# Mutating a minibinder against a Butyrivibrio WXG100 protein

The target is a WXG100 family type VII secretion target from Butyrivibrio.

Target sequence: MADKNSITPELLKDRAMKFEELADSLKKDVLYVLEESDEKTFDSWKGEEADMFRVKEDVVIDSLKDDLDKTVKLAEQMRYLLSKSERTSK

Starting binder: LKEAKMYLKRAKEKVKKLFKMKEEANKNDPELVKELKKKYDKVIELIEEAIELAEEIEELLEELEEN

The predicted pose of the binder on its target:
Amino acid sequence: MADKNSITPELLKDRAMKFEELADSLKKDVLYVLEESDEKTFDSWKGEEADMFRVKEDVVIDSLKDDLDKTVKLAEQMRYLLSKSERTSK
Amino acid sequence: LKEAKMYLKRAKEKVKKLFKMKEEANKNDPELVKELKKKYDKVIELIEEAIELAEEIEELLEELEEN
């Protein structure tokens, strides 16, 4: 039972914290890339075709944002649960 | 945590779809397409790193429970 010293609740909390940080960074980086991409694509492209493309793109972008938001929430929830179950014994 | 991996995999597919849409839209400007591909690939790598970390956490949880 105790031979798992290197795999402790603290190790799990460290990994959960890193996952939350990575998920949050990912959400920010995705938005930045999408915004920059839109600027370059639509800088000179105007009209009905461009408007239709934006509509299709917005659906996918909104769904992507939702997936990333849910990922961040799950990361926060897991980190919280791991901290709660351990009672944080500093 | 299976749910977090599910959302990340869905996000990766959507990023790939968005790139293909941008590739089609800008196919007359291949220099721009190459620049966009680099940026989208970087984001995809970050998503893959997040999936791997989630899998590592899942494995650690299983090891604690089985012992």

All structures and outcomes here come from computation, not from measurement.

## Design 1: L8V and A50V

Together, L8V and A50V are predicted to leave binding unchanged, so the starting binder remains the baseline for comparison. Shortening binder Leu8 keeps its contact with target Thr71 but gives up Phe19. On the binder's second helix, Val50 reaches target Phe19 as well as Leu22, so the loss and gain may offset each other.

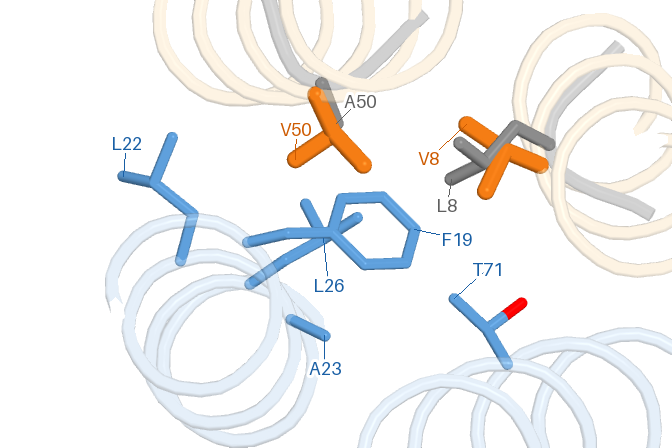
L8V and A50V near target Phe19, Leu22 and Thr71, with old side chains in gray, new ones in orange and target residues in blue. Only one of the repeated predictions is pictured each time, with dashes for its possible hydrogen bonds; the text follows the consensus of the predictions, so the two can differ.

## Design 2: R10K

R10K is computed to be neutral and is not kept. Arginine and lysine are both positively charged, and from this site on the binder's first helix each only grazes target Asp67.

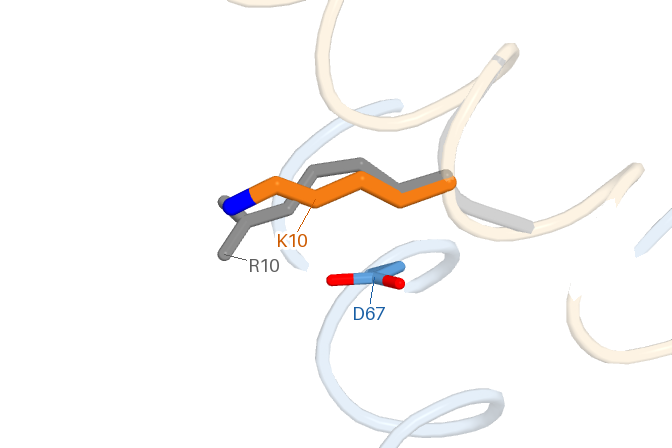
R10K beside target Asp67.

## Design 3: A11I and A25W

With A11I and A25W, the design is expected to bind about as well as the baseline. Binder Ile11 rests against target Leu64, Asp67 and Leu68, which alanine hardly reaches. Binder Trp25 keeps target Trp45 and Phe53 and adds Thr41, Phe42, Glu49 and Ala50. The extra coverage brings no evident benefit, and both alanines stay.

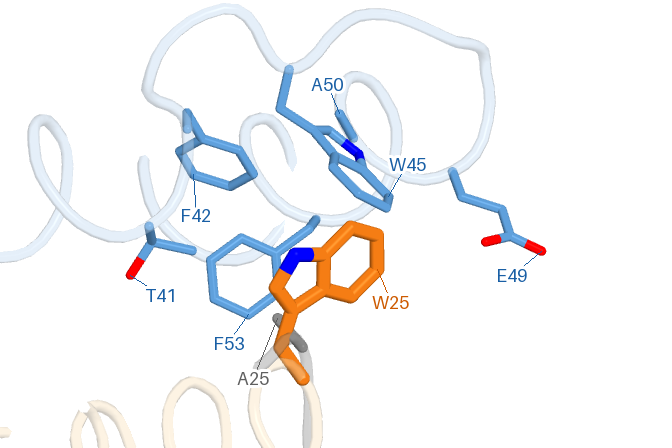
A25W among target Thr41, Phe42, Trp45 and Phe53.

## Design 4: K22I and L61E

K22I with L61E is predicted to boost binding, and both enter the baseline. Binder Lys22 forms a hydrogen bond to target Ser37 and salt bridges to Asp38 and Glu57. Isoleucine gives these up but still lies against target Thr41 and Phe53. Binder Glu61 touches target Leu12 as leucine does, while binder Leu64 gains target Pro9. A nonpolar side chain may be cheaper to bury beside the target's Phe53, but neither mutation is tested alone.

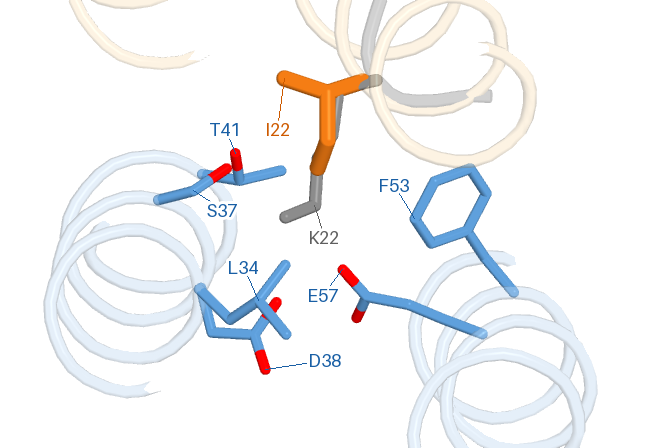
K22I with target Ser37, Asp38, Thr41, Phe53 and Glu57.

## Design 5: E3R and L53Y

No change in binding is predicted for E3R with L53Y, and neither is kept. Binder position 3 only brushes target Leu74, whichever charge it carries. Binder Tyr53 retains leucine's contacts with target Arg15, Lys18 and Phe19 and adds Leu22, while binder Leu60 loses target Leu12.

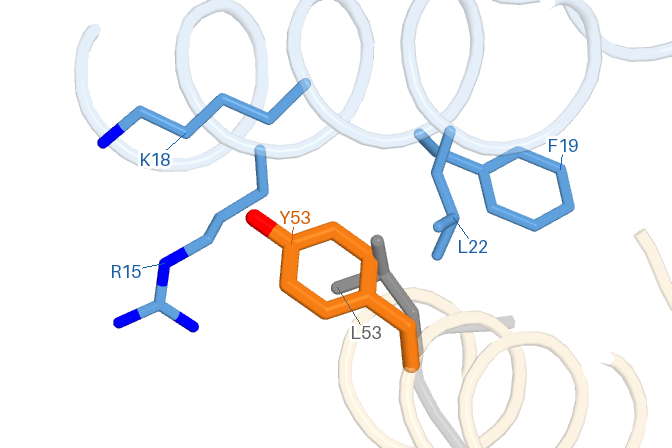
L53Y against target Arg15, Lys18, Phe19 and Leu22.

## Design 6: K14L and A50M

The pairing of K14L and A50M is computed to be neutral, so the baseline stands. Binder Leu14 stays against target Val60, Ser63 and Leu64 but cannot make lysine's hydrogen bond to Ser63 or salt bridge to Asp67. Binder Met50 extends beyond target Leu22 to Phe19, Ala23 and Leu26. Added hydrophobic contact may compensate for the lost polar bonds, or both may matter little.

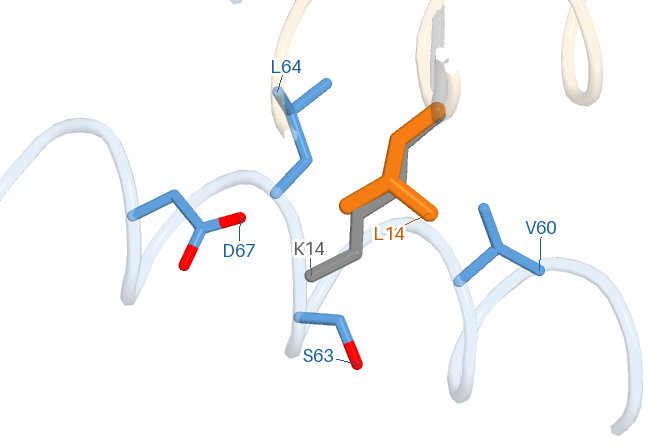
K14L near target Val60, Ser63, Leu64 and Asp67.

## Design 7: A4F and K39A

A4F plus K39A is expected to give an equally strong binder and is not adopted. Binder Phe4 adds target Met78 to alanine's partners, Phe19 and Leu74. Trimming binder Lys39 removes its salt bridge to target Glu36 but preserves contact with Val33. That bridge appears dispensable, at least alongside the new ring.

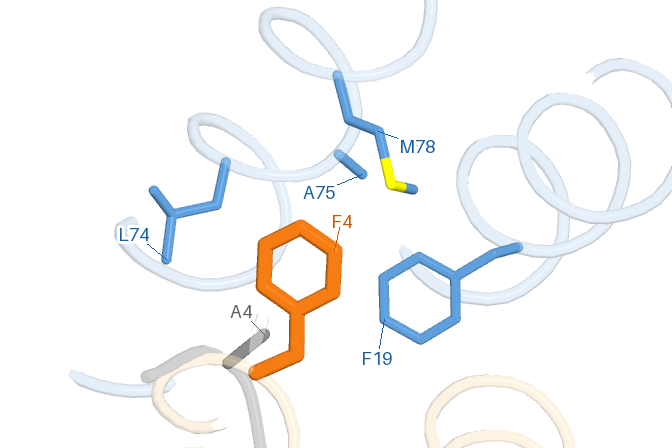
A4F beside target Phe19, Leu74 and Met78.

## Design 8: L1M and N28G

The design carrying L1M and N28G is expected to be a much stronger binder and becomes the baseline. At the binder's N-terminus, Leu1 touches target Met78, whereas the longer, flexible methionine also reaches Phe19. Binder position 28 lies in the loop between the helices and has no lasting target contact before or after. Methionine may cover the hydrophobic patch better, and glycine may ease the turn, but their contributions cannot be separated.

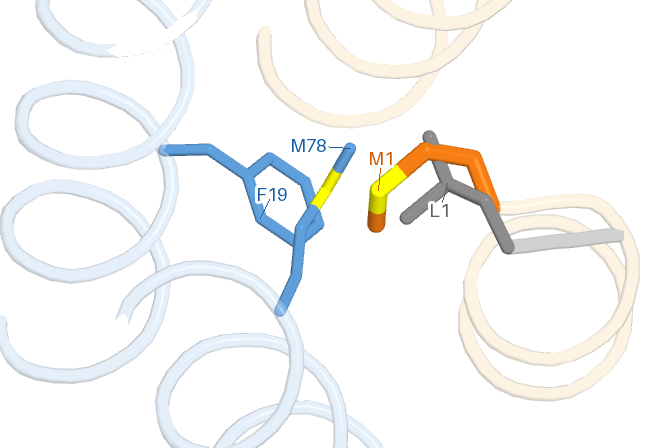
L1M with target Phe19 and Met78.

## Design 9: V43A and A50L

Predicted binding holds level with V43A and A50L, which are not kept. Binder Val43 contacts target Val30 and Val33, while alanine only skims the surface. Binder Leu50 adds target Phe19, Ala23 and Leu26 to Leu22. Again, a larger residue at binder position 50 comes with a loss elsewhere, which could mask a benefit.

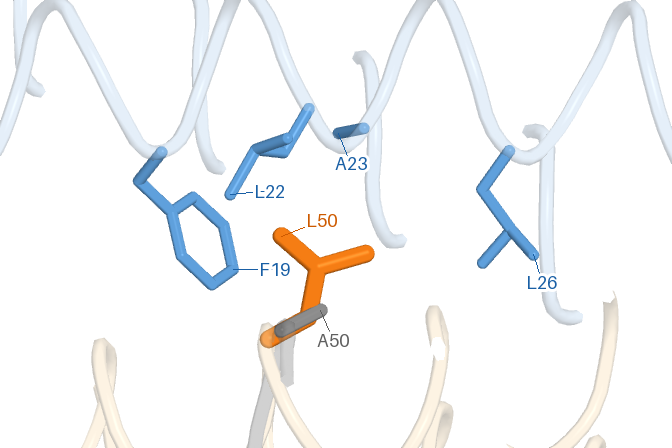
A50L among target Phe19, Leu22, Ala23 and Leu26.

## Design 10: R10Y and A25L

R10Y with A25L is predicted to diminish binding, and both are dropped. In the current baseline, binder Arg10 forms a salt bridge with target Asp67, which tyrosine scarcely touches. Binder Leu25 adds target Thr41 and Phe42 to Trp45 and Phe53. Either the lost charge pair or an awkward fit of leucine could be responsible.

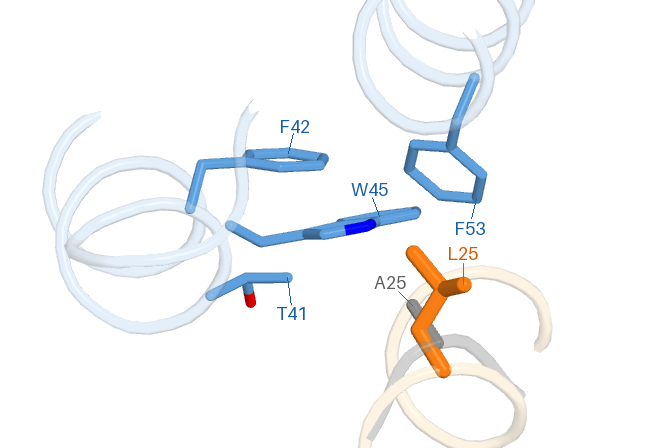
A25L near target Thr41, Phe42, Trp45 and Phe53.

## Design 11: L8Y and E56D

L8Y and E56D are computed to be neutral together, leaving the baseline as it is. Binder Tyr8 keeps target Phe19 and Thr71, reaches Leu26 and Leu68, and hydrogen-bonds to Thr71. Binder Asp56, a methylene shorter than glutamate, loses the salt bridge to target Arg15 and makes no persistent contact.

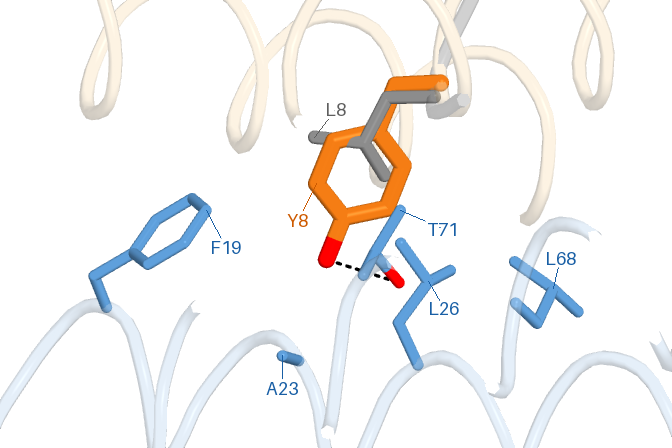
L8Y with target Phe19, Leu26, Leu68 and Thr71.

## Design 12: A25V and E61Y

Combining A25V and E61Y is expected to give a weaker binder, so neither is retained. Binder Val25 meets target Trp45 and Phe53 as alanine does, but neighboring binder Asn26 no longer nestles against target Thr41. Binder Tyr61 keeps target Leu12 and loses the Met78 contact that glutamate makes in this baseline. Branched valine may fit the helix end poorly, although either mutation could carry the cost.

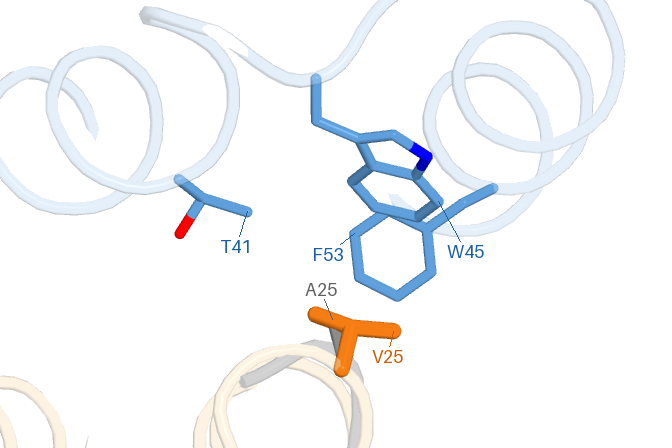
A25V beside target Thr41, Trp45 and Phe53.

## Design 13: A25D and E61Y

A25D with E61Y is computed to be strongly unfavorable and is discarded. Binder Asp25 keeps target Phe53 but loses Trp45, and binder Tyr61 again touches only target Leu12. Binder Ile22 loses target Thr41 and Phe53, and binder Asn26 loses its close fit with target Thr41. Only binder position 25 differs from design 12, so the further decline points to aspartate, probably because its charge is costly to bury against aromatic rings.

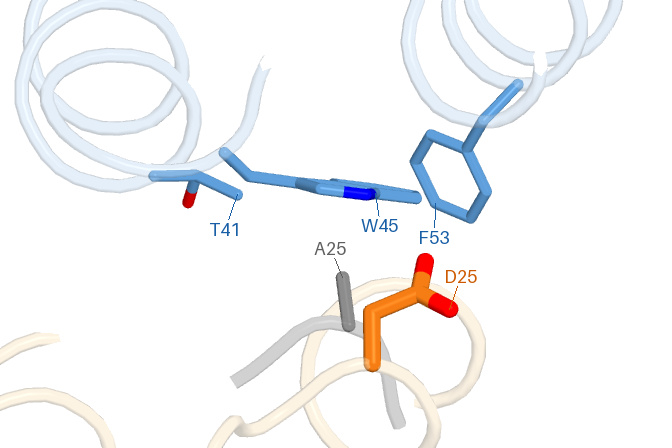
A25D with target Thr41, Trp45 and Phe53.

## Design 14: I47A

I47A is predicted to boost binding and joins the baseline. Midway along the binder's second helix, alanine still touches target Leu26. On the first helix, binder Arg10, Ala11 and Val15 now lie against target Asp67, Leu68 and Val30, respectively, although binder Val43 loses target Val33. Removing bulk may let the binder settle closer, and alanine also favors helix formation.

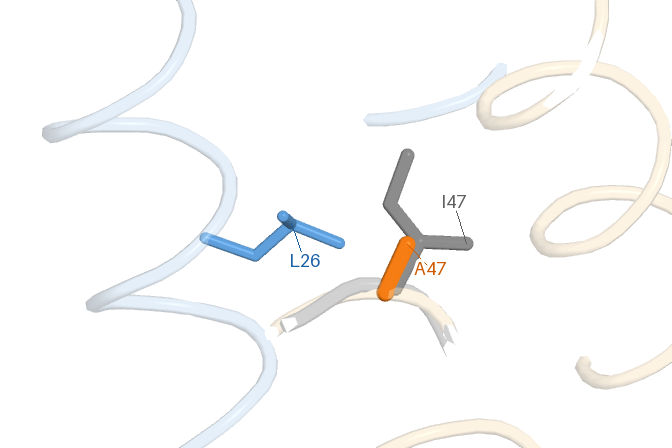
I47A next to target Leu26.

## Design 15: I57W

The I57W design is expected to be a weaker binder and is set aside. Binder Ile57 sits against target Arg15, Phe19 and Met78. Tryptophan adds target Leu12, Ala16 and Leu82 but loses Phe19, and binder Leu53 and Glu56 lose their packing against target Arg15. The bulky ring seems to disturb an already snug fit.

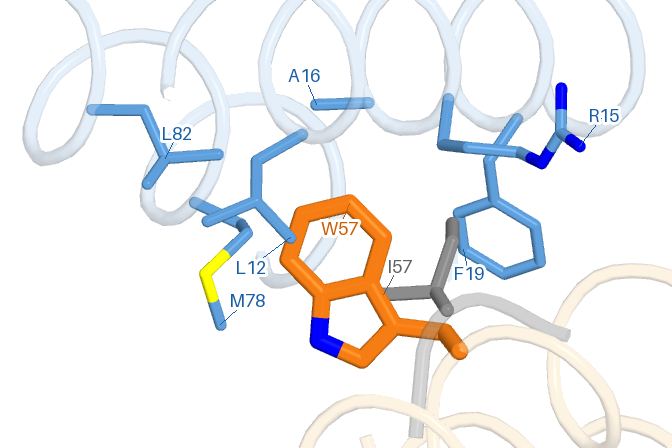
I57W among target Leu12, Arg15, Phe19 and Met78.

## Design 16: R10Y

On its own, R10Y is computed to be neutral and is not kept. Binder Tyr10 gives up arginine's salt bridge and close contact with target Asp67 at no apparent cost. This suggests that A25L is the liability in design 10, although the baseline has since changed.

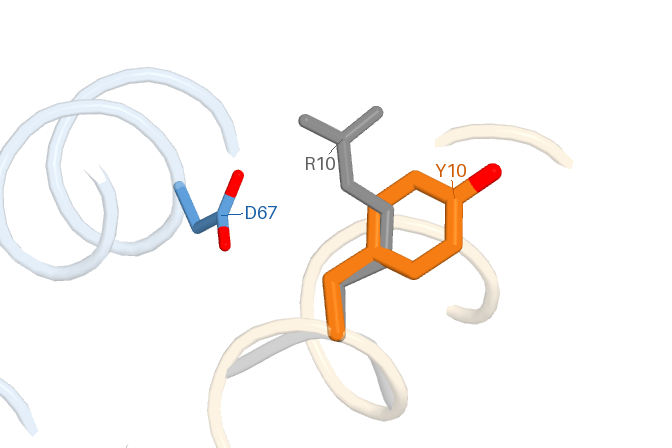
R10Y beside target Asp67.

## Design 17: E56D

E56D alone is predicted to leave binding about the same, and glutamate stays. As in design 11, shortening binder Glu56 removes its contact and salt bridge with target Arg15. Competition from water may make this charge pair worth little.

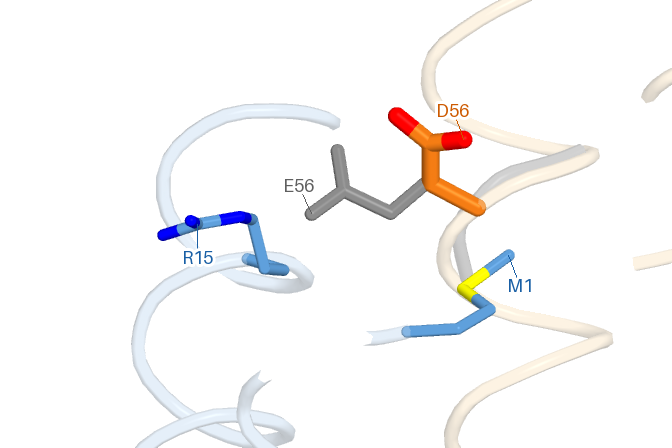
E56D with target Met1 and Arg15.

## Design 18: M21Q and L36Y

M21Q and L36Y are computed to be unfavorable together and are dropped. Binder Gln21 keeps methionine's contacts with target Phe53 and Lys56 but loses Glu57. Binder Tyr36 retains target Ser37, adds Lys40 and hydrogen-bonds to the backbone of Glu36. As in design 13, binder Ile22 and Asn26 lose packing around target Thr41. That loosening may explain the result, but it cannot be assigned to either mutation.

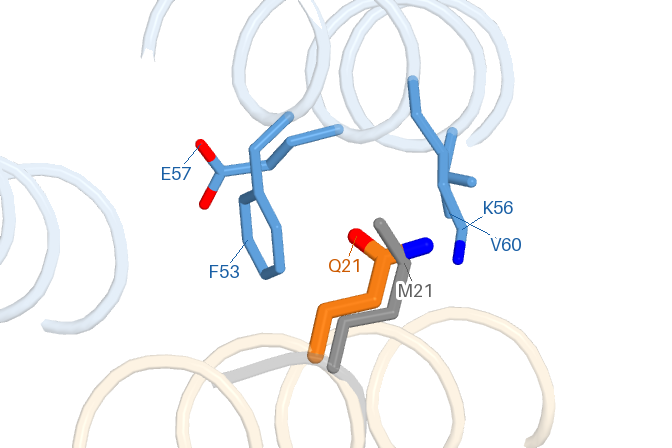
M21Q near target Phe53, Lys56 and Glu57.

## Design 19: L46Q

L46Q is expected to bind much like the baseline and is not adopted. Binder Leu46 spans target Leu22, Ser25, Leu26 and Asp29, whereas glutamine contacts only Asp29 and hydrogen-bonds to it. The new bond may make up for the lost nonpolar contact.

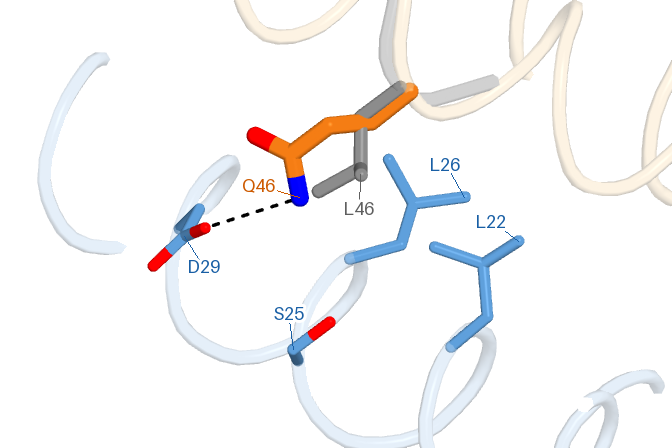
L46Q with target Leu22, Ser25, Leu26 and Asp29.

## The final design

Design 14 is the best overall and is expected to be a much stronger binder than the start. It carries L1M, K22I, N28G, I47A and L61E.

Final binder: MKEAKMYLKRAKEKVKKLFKMIEEANKGDPELVKELKKKYDKVIELAEEAIELAEEIEELEEELEEN

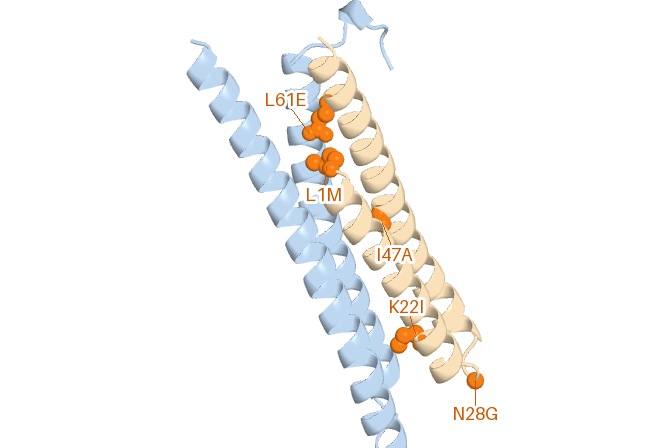
The final complex, with the target in pale blue, the binder in pale orange and the mutated side chains as orange spheres.

## What this target wants from a binder

The predictions favor a helical hairpin with a closely fitted, largely nonpolar face. Binder Met1, Ala4, Leu8, Leu53, Ala54 and Ile57 surround target Phe19. At the other end, binder Met21, Ile22 and Ala25 cover target Phe53, while binder Asn26 hydrogen-bonds to target Thr41. Between these patches, binder Val15, Leu18 and Tyr40 meet the target's aliphatic side chains.

The clearest preference is for alanine over isoleucine at binder position 47, opposite target Leu26. Binder Met1 with Gly28, and Ile22 with Glu61, are favored as pairs. The salt bridges from binder positions 10 and 56 appear individually dispensable, and extra contacts do not reliably improve predicted binding.

The predictions argue against tryptophan at binder position 57, against loosening the fit around target Thr41 and Phe53, and especially against aspartate at binder position 25. Alanine is the safest choice there, although tryptophan is tolerated alongside A11I, so size alone does not explain the preference.